Client: My target is steroid delta-isomerase from Rhodohalobacter: MDYPVQQQFEAFNNRDIDAFMESYAPKITVENGSGEEMMSGSEEIRTFYSSVFKNSPNLHCEIVNRTSVGDWVFDEEKIQGLNAEGFPEEAHAVVAYLVDDGQITFVRMYT

My starting design is this nanobody: EVQLQESGGGLVQAGGSLRLSCAASGSTDGISLMGWYRQAPGKQREVVAVINGNDLKRYVDSVKGRFTISRDNAKNTVYLQMNSLKPEDTAVYYCNVLIPRGGMRKEWGKGTLVTVSS

The predicted pose of the binder on its target:
């Protein structure tokens, strides 16, 4: 159930864009906590996170808590060492992932 | 607070070329991801090309080798050079940017029509 979420978490900490993208469906939608679109489609995900991984040598995400209900996984995450233009170096969020057919199809980030 | 203005659309014969431009104005600090999407009549909006702050570029397969995305960071402008145009490329083309400020959201332009006649 949550294995694509665990896989992308591990890939994130290894800054491995190819492994990271294996967890995401081509039609992925990412929203902020207000329900506004942050990114859509795997092309945007790959393009954005390729930059993050390349520019963030100290990137690290900690899962503080994980809860799974049905096809949903909710991770409380703390991120440090983020180097992306306009983003803070540290972040604390709850991230909701919807898993369908072994891939993440929807993400909402609560900060 | 960010405004996007597309230009460069129009009517062109198959095999021809167009260059689309999209200038971002307003509070443009922190624009890191820029892209072009298109929507043909009766179809869903689809990605055409995206570019990040490291000049990494991705294209949908149907335009690879024909379209080139680029950006001018000093002008906060993204371009789409479209060569070898086909009638299937007819669509309204929209630019977008990812804005980290204000809750991390995507902002869209109003679109520019590209019509490719056979």
């Amino acid at each position: 159930m949550d294995y694509p979420v665990q896989q992308q978490f591990e890939a994130f900490n290894n800054r491995d864009i190819d492994a990271f993208m294996e967890s995401y469906a081509p039609k992925i939608t990412v929203e902020n906590g207000s329900g506004e679109e942050m990114m859509s489609g795997s092309e945007e995900i790959r393009t954005f996170y390729s930059s993050v991984f390349k520019n963030s040598p100290n990137l690290h995400c900690e899962i503080v808590n994980r809860t799974s209900v049905g096809d949903w996984v909710f991770d409380e995450e703390k991120i440090q060492g983020l180097n992306a233009e306009g983003f803070p170096e540290e972040a604390h969020a709850v991230v909701a992932y919807l898993v369908d057919d072994g891939q993440i199809t929807f993400v909402r980030m609560y900060t | 607070e960010v405004q996007l203005q597309e230009s460069g659309g129009g009517l062109v014969q198959a095999g021809g070329s167009l260059r689309l431009s999209c200038a971002a104005s307003g509070s443009t600090d922190g624009i890191s991801l820029m892209g072009w999407y298109r929507q043909a009549p009766g179809k869903q909006r689809e990605v055409v090309a995206v570019i990040n702050g490291n000049d990494l570029k991705r294209y949908v397969d149907s335009v690879k080798g024909r379209f080139t995305i680029s950006r001018d960071n000093a002008k906060n402008t993204v371009y789409l050079q479209m060569n070898s145009l086909k009638p299937e490329d007819t669509a309204v083309y929209y630019c977008n940017v990812l804005i980290p400020r204000g809750g991390m959201r995507k902002e869209w332009g109003k679109g520019t029509l590209v019509t490719v006649s056979s």

How does it sit?

Consultant: The structures here are computed rather than measured, so every effect on binding is a prediction. Numbering runs sequentially along each chain and follows no antibody scheme.

The nanobody covers a target helix and the neighboring strand and loops. Its CDR1 residue Leu33 rests on the helix at Glu44, Thr47 and Phe48. In CDR2, Asn52 hydrogen-bonds to the backbone of target Thr47, Asn54 bonds to target Ser51 and Asn55, and Arg58 lies against target Arg46. Framework Tyr37 bonds to target Ser40 and Glu44. In CDR3, Leu98 touches target Met38 and Phe48, Pro100 meets target Gly86 and Phe87, and Lys106 forms salt bridges with target Glu37 and Glu44.

Client: What does the first step, S32H in CDR1, do?

Consultant: Predicted affinity decreases. Ser32 only grazes target Phe48, Glu85 and Phe87, and the histidine variant cannot be placed reliably, so the cause is unclear. The starting design remains the current lead.

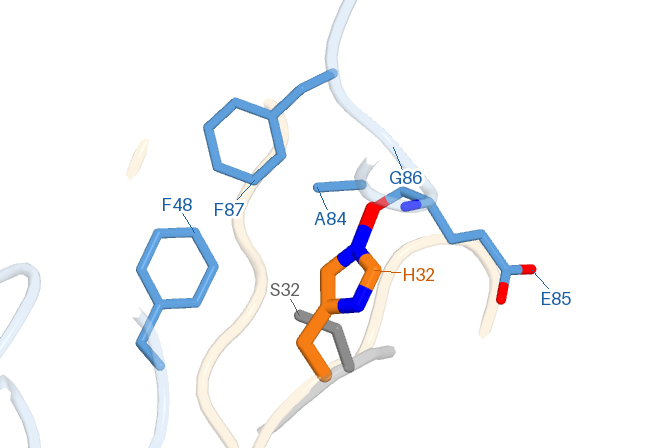
S32H near target Phe48, Glu85 and Phe87, with the old side chain gray, the new one orange and target residues blue. Throughout, dashed lines are the polar contacts of just the one model drawn; some don't hold up in repeat predictions, and the text doesn't count them.

Client: And L98Y, in CDR3?

Consultant: It is predicted to bind worse. Leu98 lies against target Met38 and Phe48, while the tyrosine variant has no dependable pose. A larger ring with a polar tip may fit this greasy patch poorly.

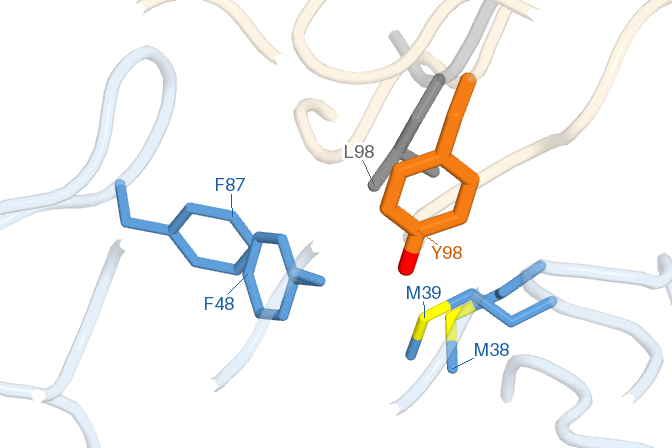
L98Y beside target Met38, Met39, Phe48 and Phe87.

Client: What about R58N+P100Y?

Consultant: Predicted affinity increases greatly, making this the current lead. Arg58 holds a positive charge near target Arg46, whereas neutral Asn58 hydrogen-bonds to target Thr47. Tyr100 keeps proline's contacts with target Gly86 and Phe87 and reaches Pro88 too. Elsewhere, binder Ser32 settles against target Phe48, while binder Arg105 and Lys106 lose some contact with target Glu36 and Glu37. Relief of repulsion and broader ring packing are both plausible causes, but this step cannot separate them.

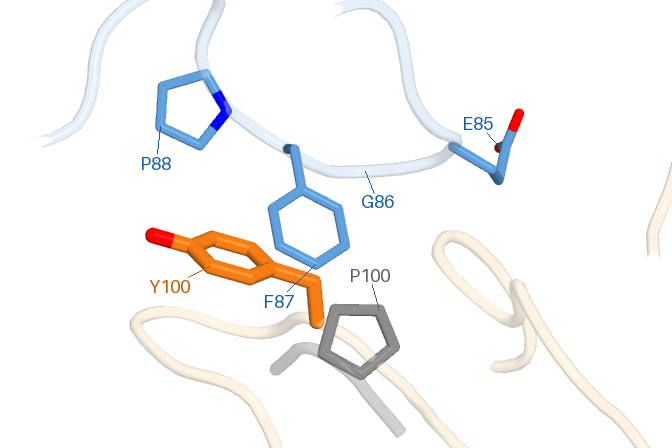
P100Y against the target loop from Glu85 to Pro88.

Client: With both carried forward, how does L33P fare?

Consultant: It is predicted to destabilize the complex. Leu33 spans target Glu44, Thr47 and Phe48, but proline touches only Phe48, and binder Ser32 loses its hold on that ring. Proline probably lacks the reach and may also constrain CDR1.

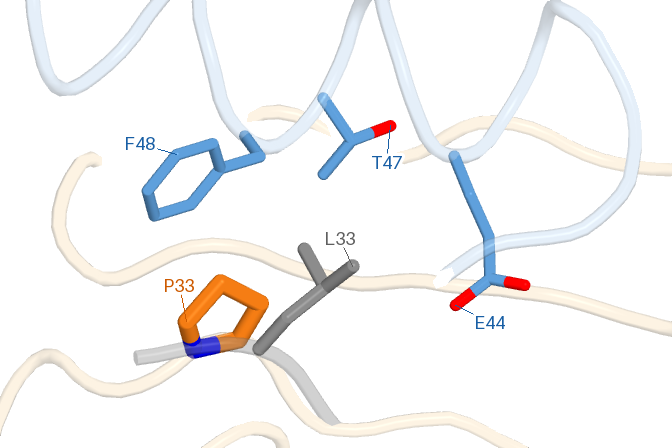
L33P facing target Glu44, Thr47 and Phe48.

Client: What happens with L33Y+K106Q?

Consultant: Predicted affinity decreases sharply, and no reliable pose emerges. The pair replaces the leucine on the target helix and removes the charge that binder Lys106 offers target Glu37 and Glu44. Either mutation, or both, could be responsible.

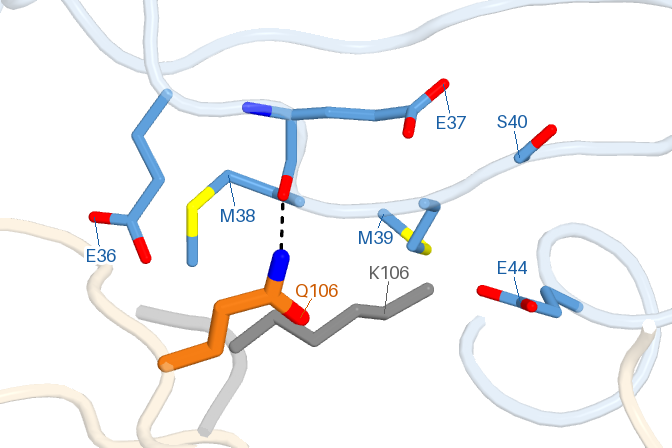
K106Q near target Glu37, Met38 and Glu44.

Client: How about N52L in CDR2?

Consultant: That variant is predicted to bind far worse. Asn52 touches target Thr47 and Ser51 and hydrogen-bonds to the Thr47 backbone. Leucine is similar in size but its side chain cannot make that bond, a possible explanation, although the variant's placement is uncertain.

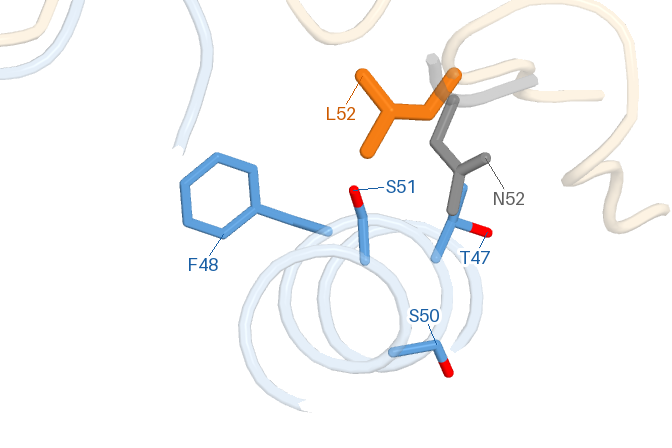
N52L beside target Thr47, Phe48, Ser50 and Ser51.

Client: And L98A?

Consultant: There is a large decrease in predicted affinity, with no trustworthy pose. In the current lead, Leu98 nestles among target Met38, Met39 and Phe48, which alanine is probably too short to cover. Since tyrosine also loses, the site seems to prefer a medium-sized hydrophobic side chain.

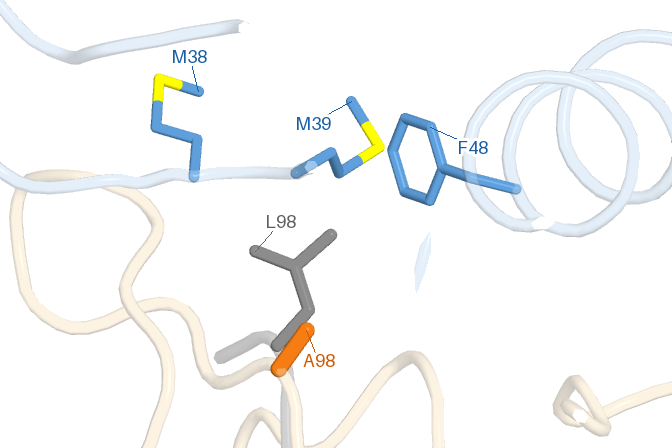
L98A facing target Met38, Met39 and Phe48.

Client: What does G30N do in CDR1?

Consultant: It is predicted to stabilize the complex and joins the current lead. Gly30 scarcely reaches target Glu85 and Gly86, whereas Asn30 rests on Gly86. Hydrogen bonds appear from binder Ser32 to the target Glu85 backbone and from the binder Gly102 backbone to target Thr111. In exchange, binder Tyr100 leaves target Gly86, and binder Lys106 loses its salt bridge to target Glu37. The gain may come from seating CDR1 more closely on the target loop.

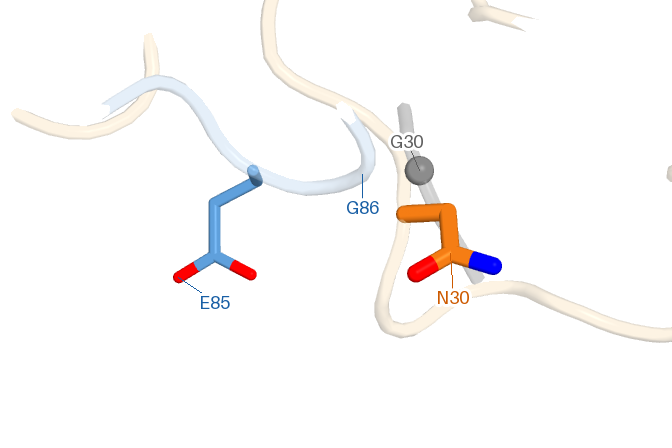
G30N next to target Glu85 and Gly86.

Client: From there, what about Y100K?

Consultant: Predicted affinity decreases steeply. Tyr100 lies on target Phe87 and Pro88, and the lysine variant finds no convincing placement. A flexible, charged chain is probably a poor substitute against those nonpolar rings.

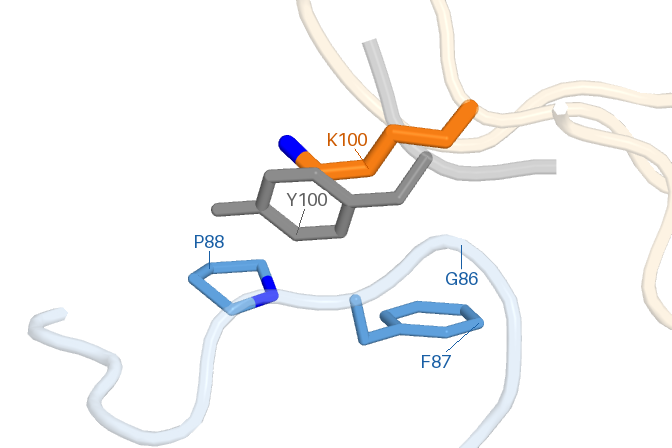
Y100K near target Gly86, Phe87 and Pro88.

Client: And Y100S?

Consultant: It too is predicted to bind far worse. Serine still touches target Phe87 and adds a hydrogen bond to the target Glu85 backbone, but gives up Pro88. Polar contacts also rearrange elsewhere. The new bond apparently cannot repay the lost ring packing.

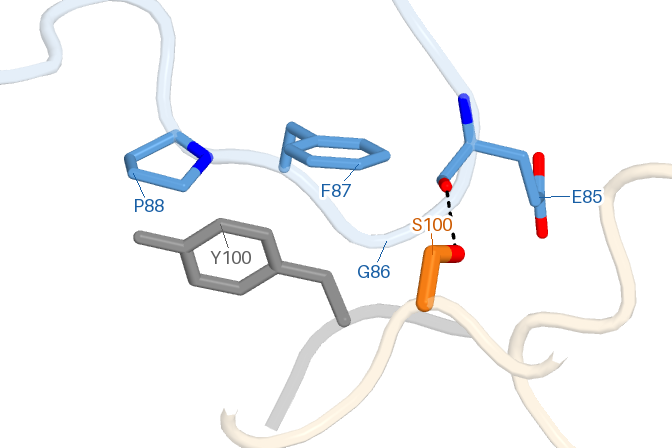
Y100S beside target Glu85, Phe87 and Pro88.

Client: What about Y100N?

Consultant: Predicted affinity decreases, though less severely. Asn100 touches target Gly86 and Phe87 and bonds to the Gly86 backbone, again missing Pro88. Binder Lys106 regains its salt bridge with target Glu37, but that does not rescue the variant.

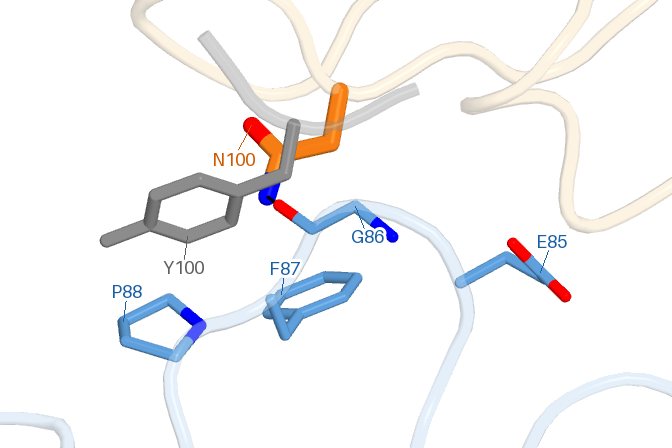
Y100N beside target Gly86, Phe87 and Pro88.

Client: How does N52R compare with the current lead?

Consultant: Predicted affinity is essentially unchanged, so Asn52 stays. Arginine trades the contacts with target Thr47 and Ser51 for a salt bridge to target Glu44 and packing against Phe48, and the nanobody shifts its pose. This looks like an alternative arrangement of similar worth, using a polar interaction unavailable to leucine.

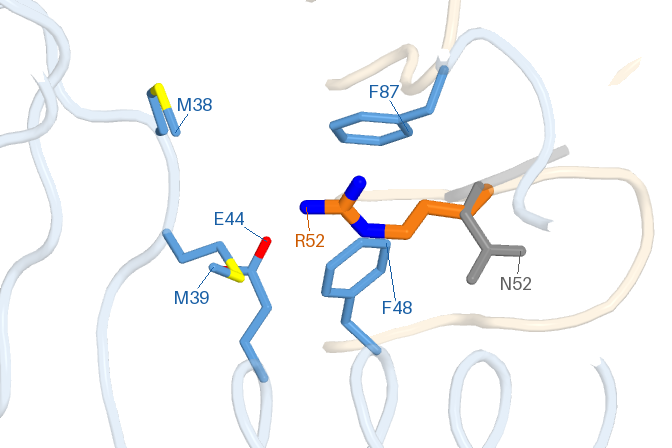
N52R near target Met38, Glu44 and Phe48, with the old binder laid onto the new pose.

Client: What does Y100I give?

Consultant: It is predicted to destabilize the complex severely. Isoleucine contacts target Gly86 and Phe87, but not Pro88 as tyrosine does. Hydrophobicity alone thus seems insufficient, and the reach and flat face of the ring probably matter.

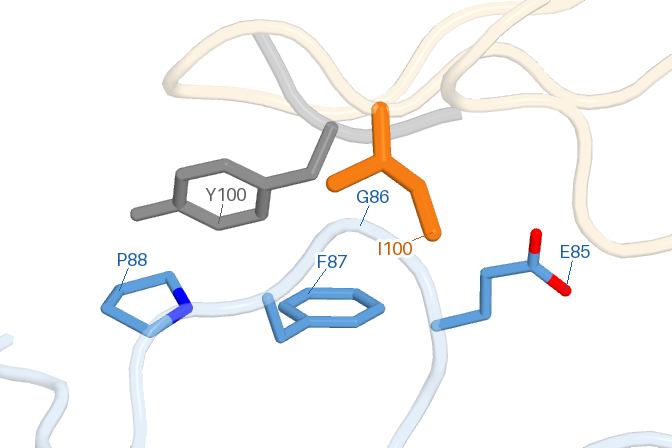
Y100I against target Gly86, Phe87 and Pro88.

Client: And Y100F+K106E?

Consultant: The pair is predicted to bind far worse, and its pose is unresolved. Phenylalanine retains the ring that meets target Phe87 and Pro88. Glutamate, however, replaces a lysine that bonds to the target Met38 backbone and pairs with target Glu44. Charge reversal near that acid is the likelier culprit, but neither mutation is tested alone.

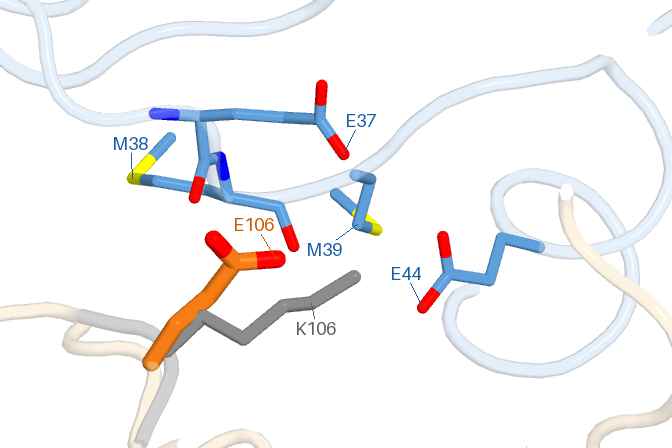
K106E near target Glu37, Met38 and Glu44, with the variant laid onto the earlier design's pose.

Client: What does S32H do on the current lead?

Consultant: Predicted affinity decreases here as well. Histidine keeps serine's contact with target Phe48 and its bond to the target Glu85 backbone, and adds packing on Ala84, Glu85 and Phe87. Meanwhile, binder Gly102 and Lys106 lose their hydrogen bonds to target Thr111 and Met38, respectively. Extra local contact may come at the expense of CDR3.

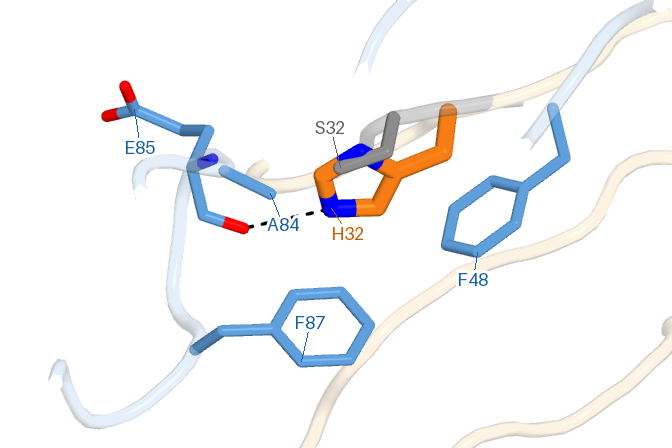
S32H among target Phe48, Ala84, Glu85 and Phe87.

Client: How about G103P in CDR3?

Consultant: This mutation is predicted to destabilize the complex. Gly103 just brushes target Thr111, while proline leans on target Asn32. Neighboring binder Gly102 loses its backbone bond to Thr111, amid other gains and losses. The loop may need glycine's flexibility.

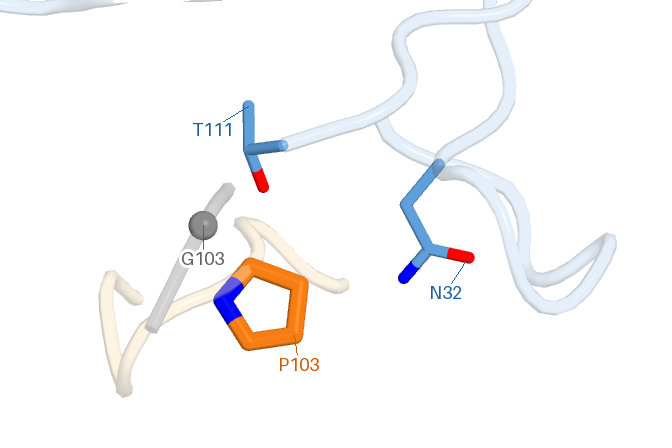
G103P near target Asn32 and Thr111.

Client: What happens with N54D in CDR2?

Consultant: Predicted affinity increases greatly, and this becomes the current lead. Asn54 hydrogen-bonds to target Asn55, while Asp54 bonds to both Ser51 and Asn55. Packing also adjusts, with binder Leu33 exchanging target Glu44 for Met39. Asparagine reaches Ser51 in some poorer variants too, so that bond alone is an incomplete explanation. A charged carboxylate may accept stronger hydrogen bonds or benefit from nearby target Lys54, though no salt bridge appears.

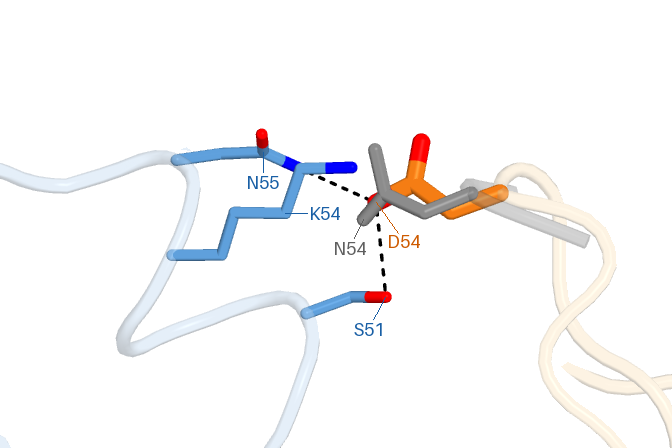
N54D beside target Ser51, Lys54 and Asn55.

Client: With Asp54 in place, what about S32R?

Consultant: It is predicted to bind far worse. Arginine keeps serine's contact with target Phe48 and adds a bond to the target Glu85 backbone, while binder Val47 and Tyr100 lose contact with target Glu44 and Gly86, respectively. These changes hardly explain so large a drop, though the histidine results also suggest that bulk is unwelcome here.

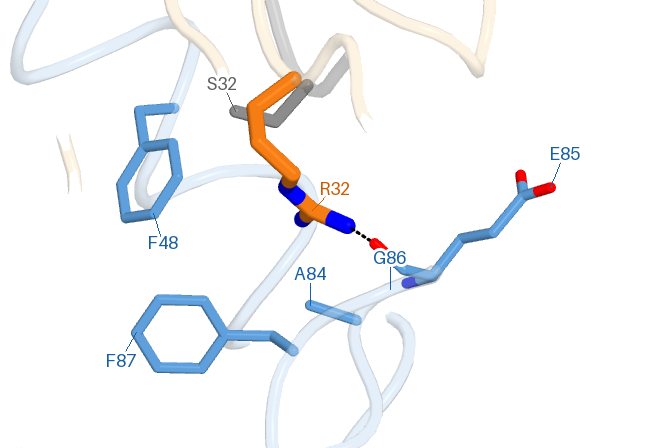
S32R near target Phe48, Glu85 and Phe87.

Client: And N52L+G102N?

Consultant: Predicted affinity decreases greatly, and the variant cannot be positioned with confidence. Asn52 now bonds to target Ser51 as well as the Thr47 backbone, whereas Gly102 only skims target Thr111. The earlier loss with N52L alone makes leucine a plausible cause, leaving the effect of G102N unknown.

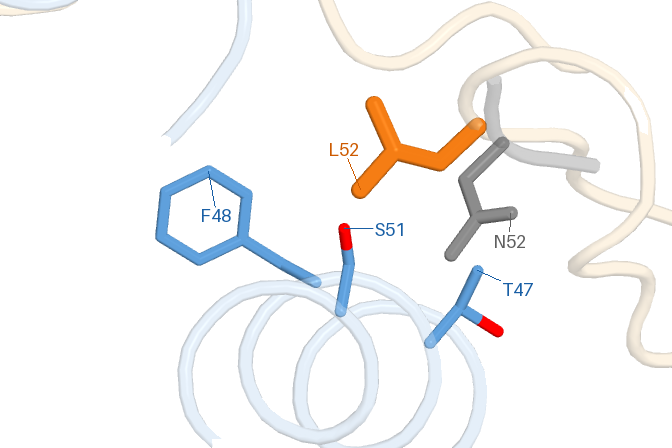
N52L facing target Thr47, Phe48 and Ser51.

Client: Which design comes out best overall?

Consultant: The one carrying G30N+N54D+R58N+P100Y. It is predicted to bind far better than the start, with a confidently modeled interface. Its sequence is: EVQLQESGGGLVQAGGSLRLSCAASGSTDNISLMGWYRQAPGKQREVVAVINGDDLKNYVDSVKGRFTISRDNAKNTVYLQMNSLKPEDTAVYYCNVLIYRGGMRKEWGKGTLVTVSS

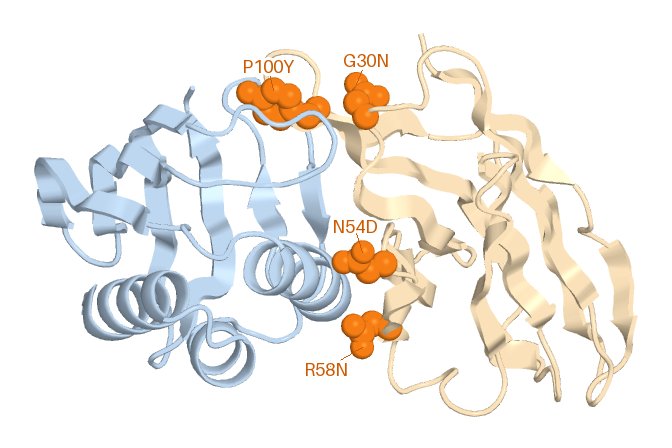
The whole final complex, with the target pale blue, the binder pale orange and the side chains changed by G30N+N54D+R58N+P100Y as orange spheres.

Client: So what does this target want from a binder?

Consultant: The predictions favor a hydrophobic center with well-matched polar edges. Binder Leu33, Leu98 and Met104 together cover target Met38, Met39, Phe48 and Phe87. Binder Tyr100 lays a ring across target Phe87 and Pro88, and asparagine at binder position 30 is preferred to glycine beside that loop.

Along the target helix, they favor hydrogen-bonding side chains: binder Asn52, Asp54 and Asn58 serve target Thr47, Ser51 and Asn55, with arginine tolerated at binder position 52. Binder Tyr37 and positively charged Lys106 engage target Glu44, although no step isolates either one's contribution.

In the binder, they argue against bulk at 32, proline at 33 or 103, leucine at 52, a much smaller or larger residue at 98, and nonaromatic replacements at 100. More tentatively, they discourage placing like charges near target Arg46 or Glu44. An added hydrogen bond is no assurance of better predicted binding, especially when it costs existing packing.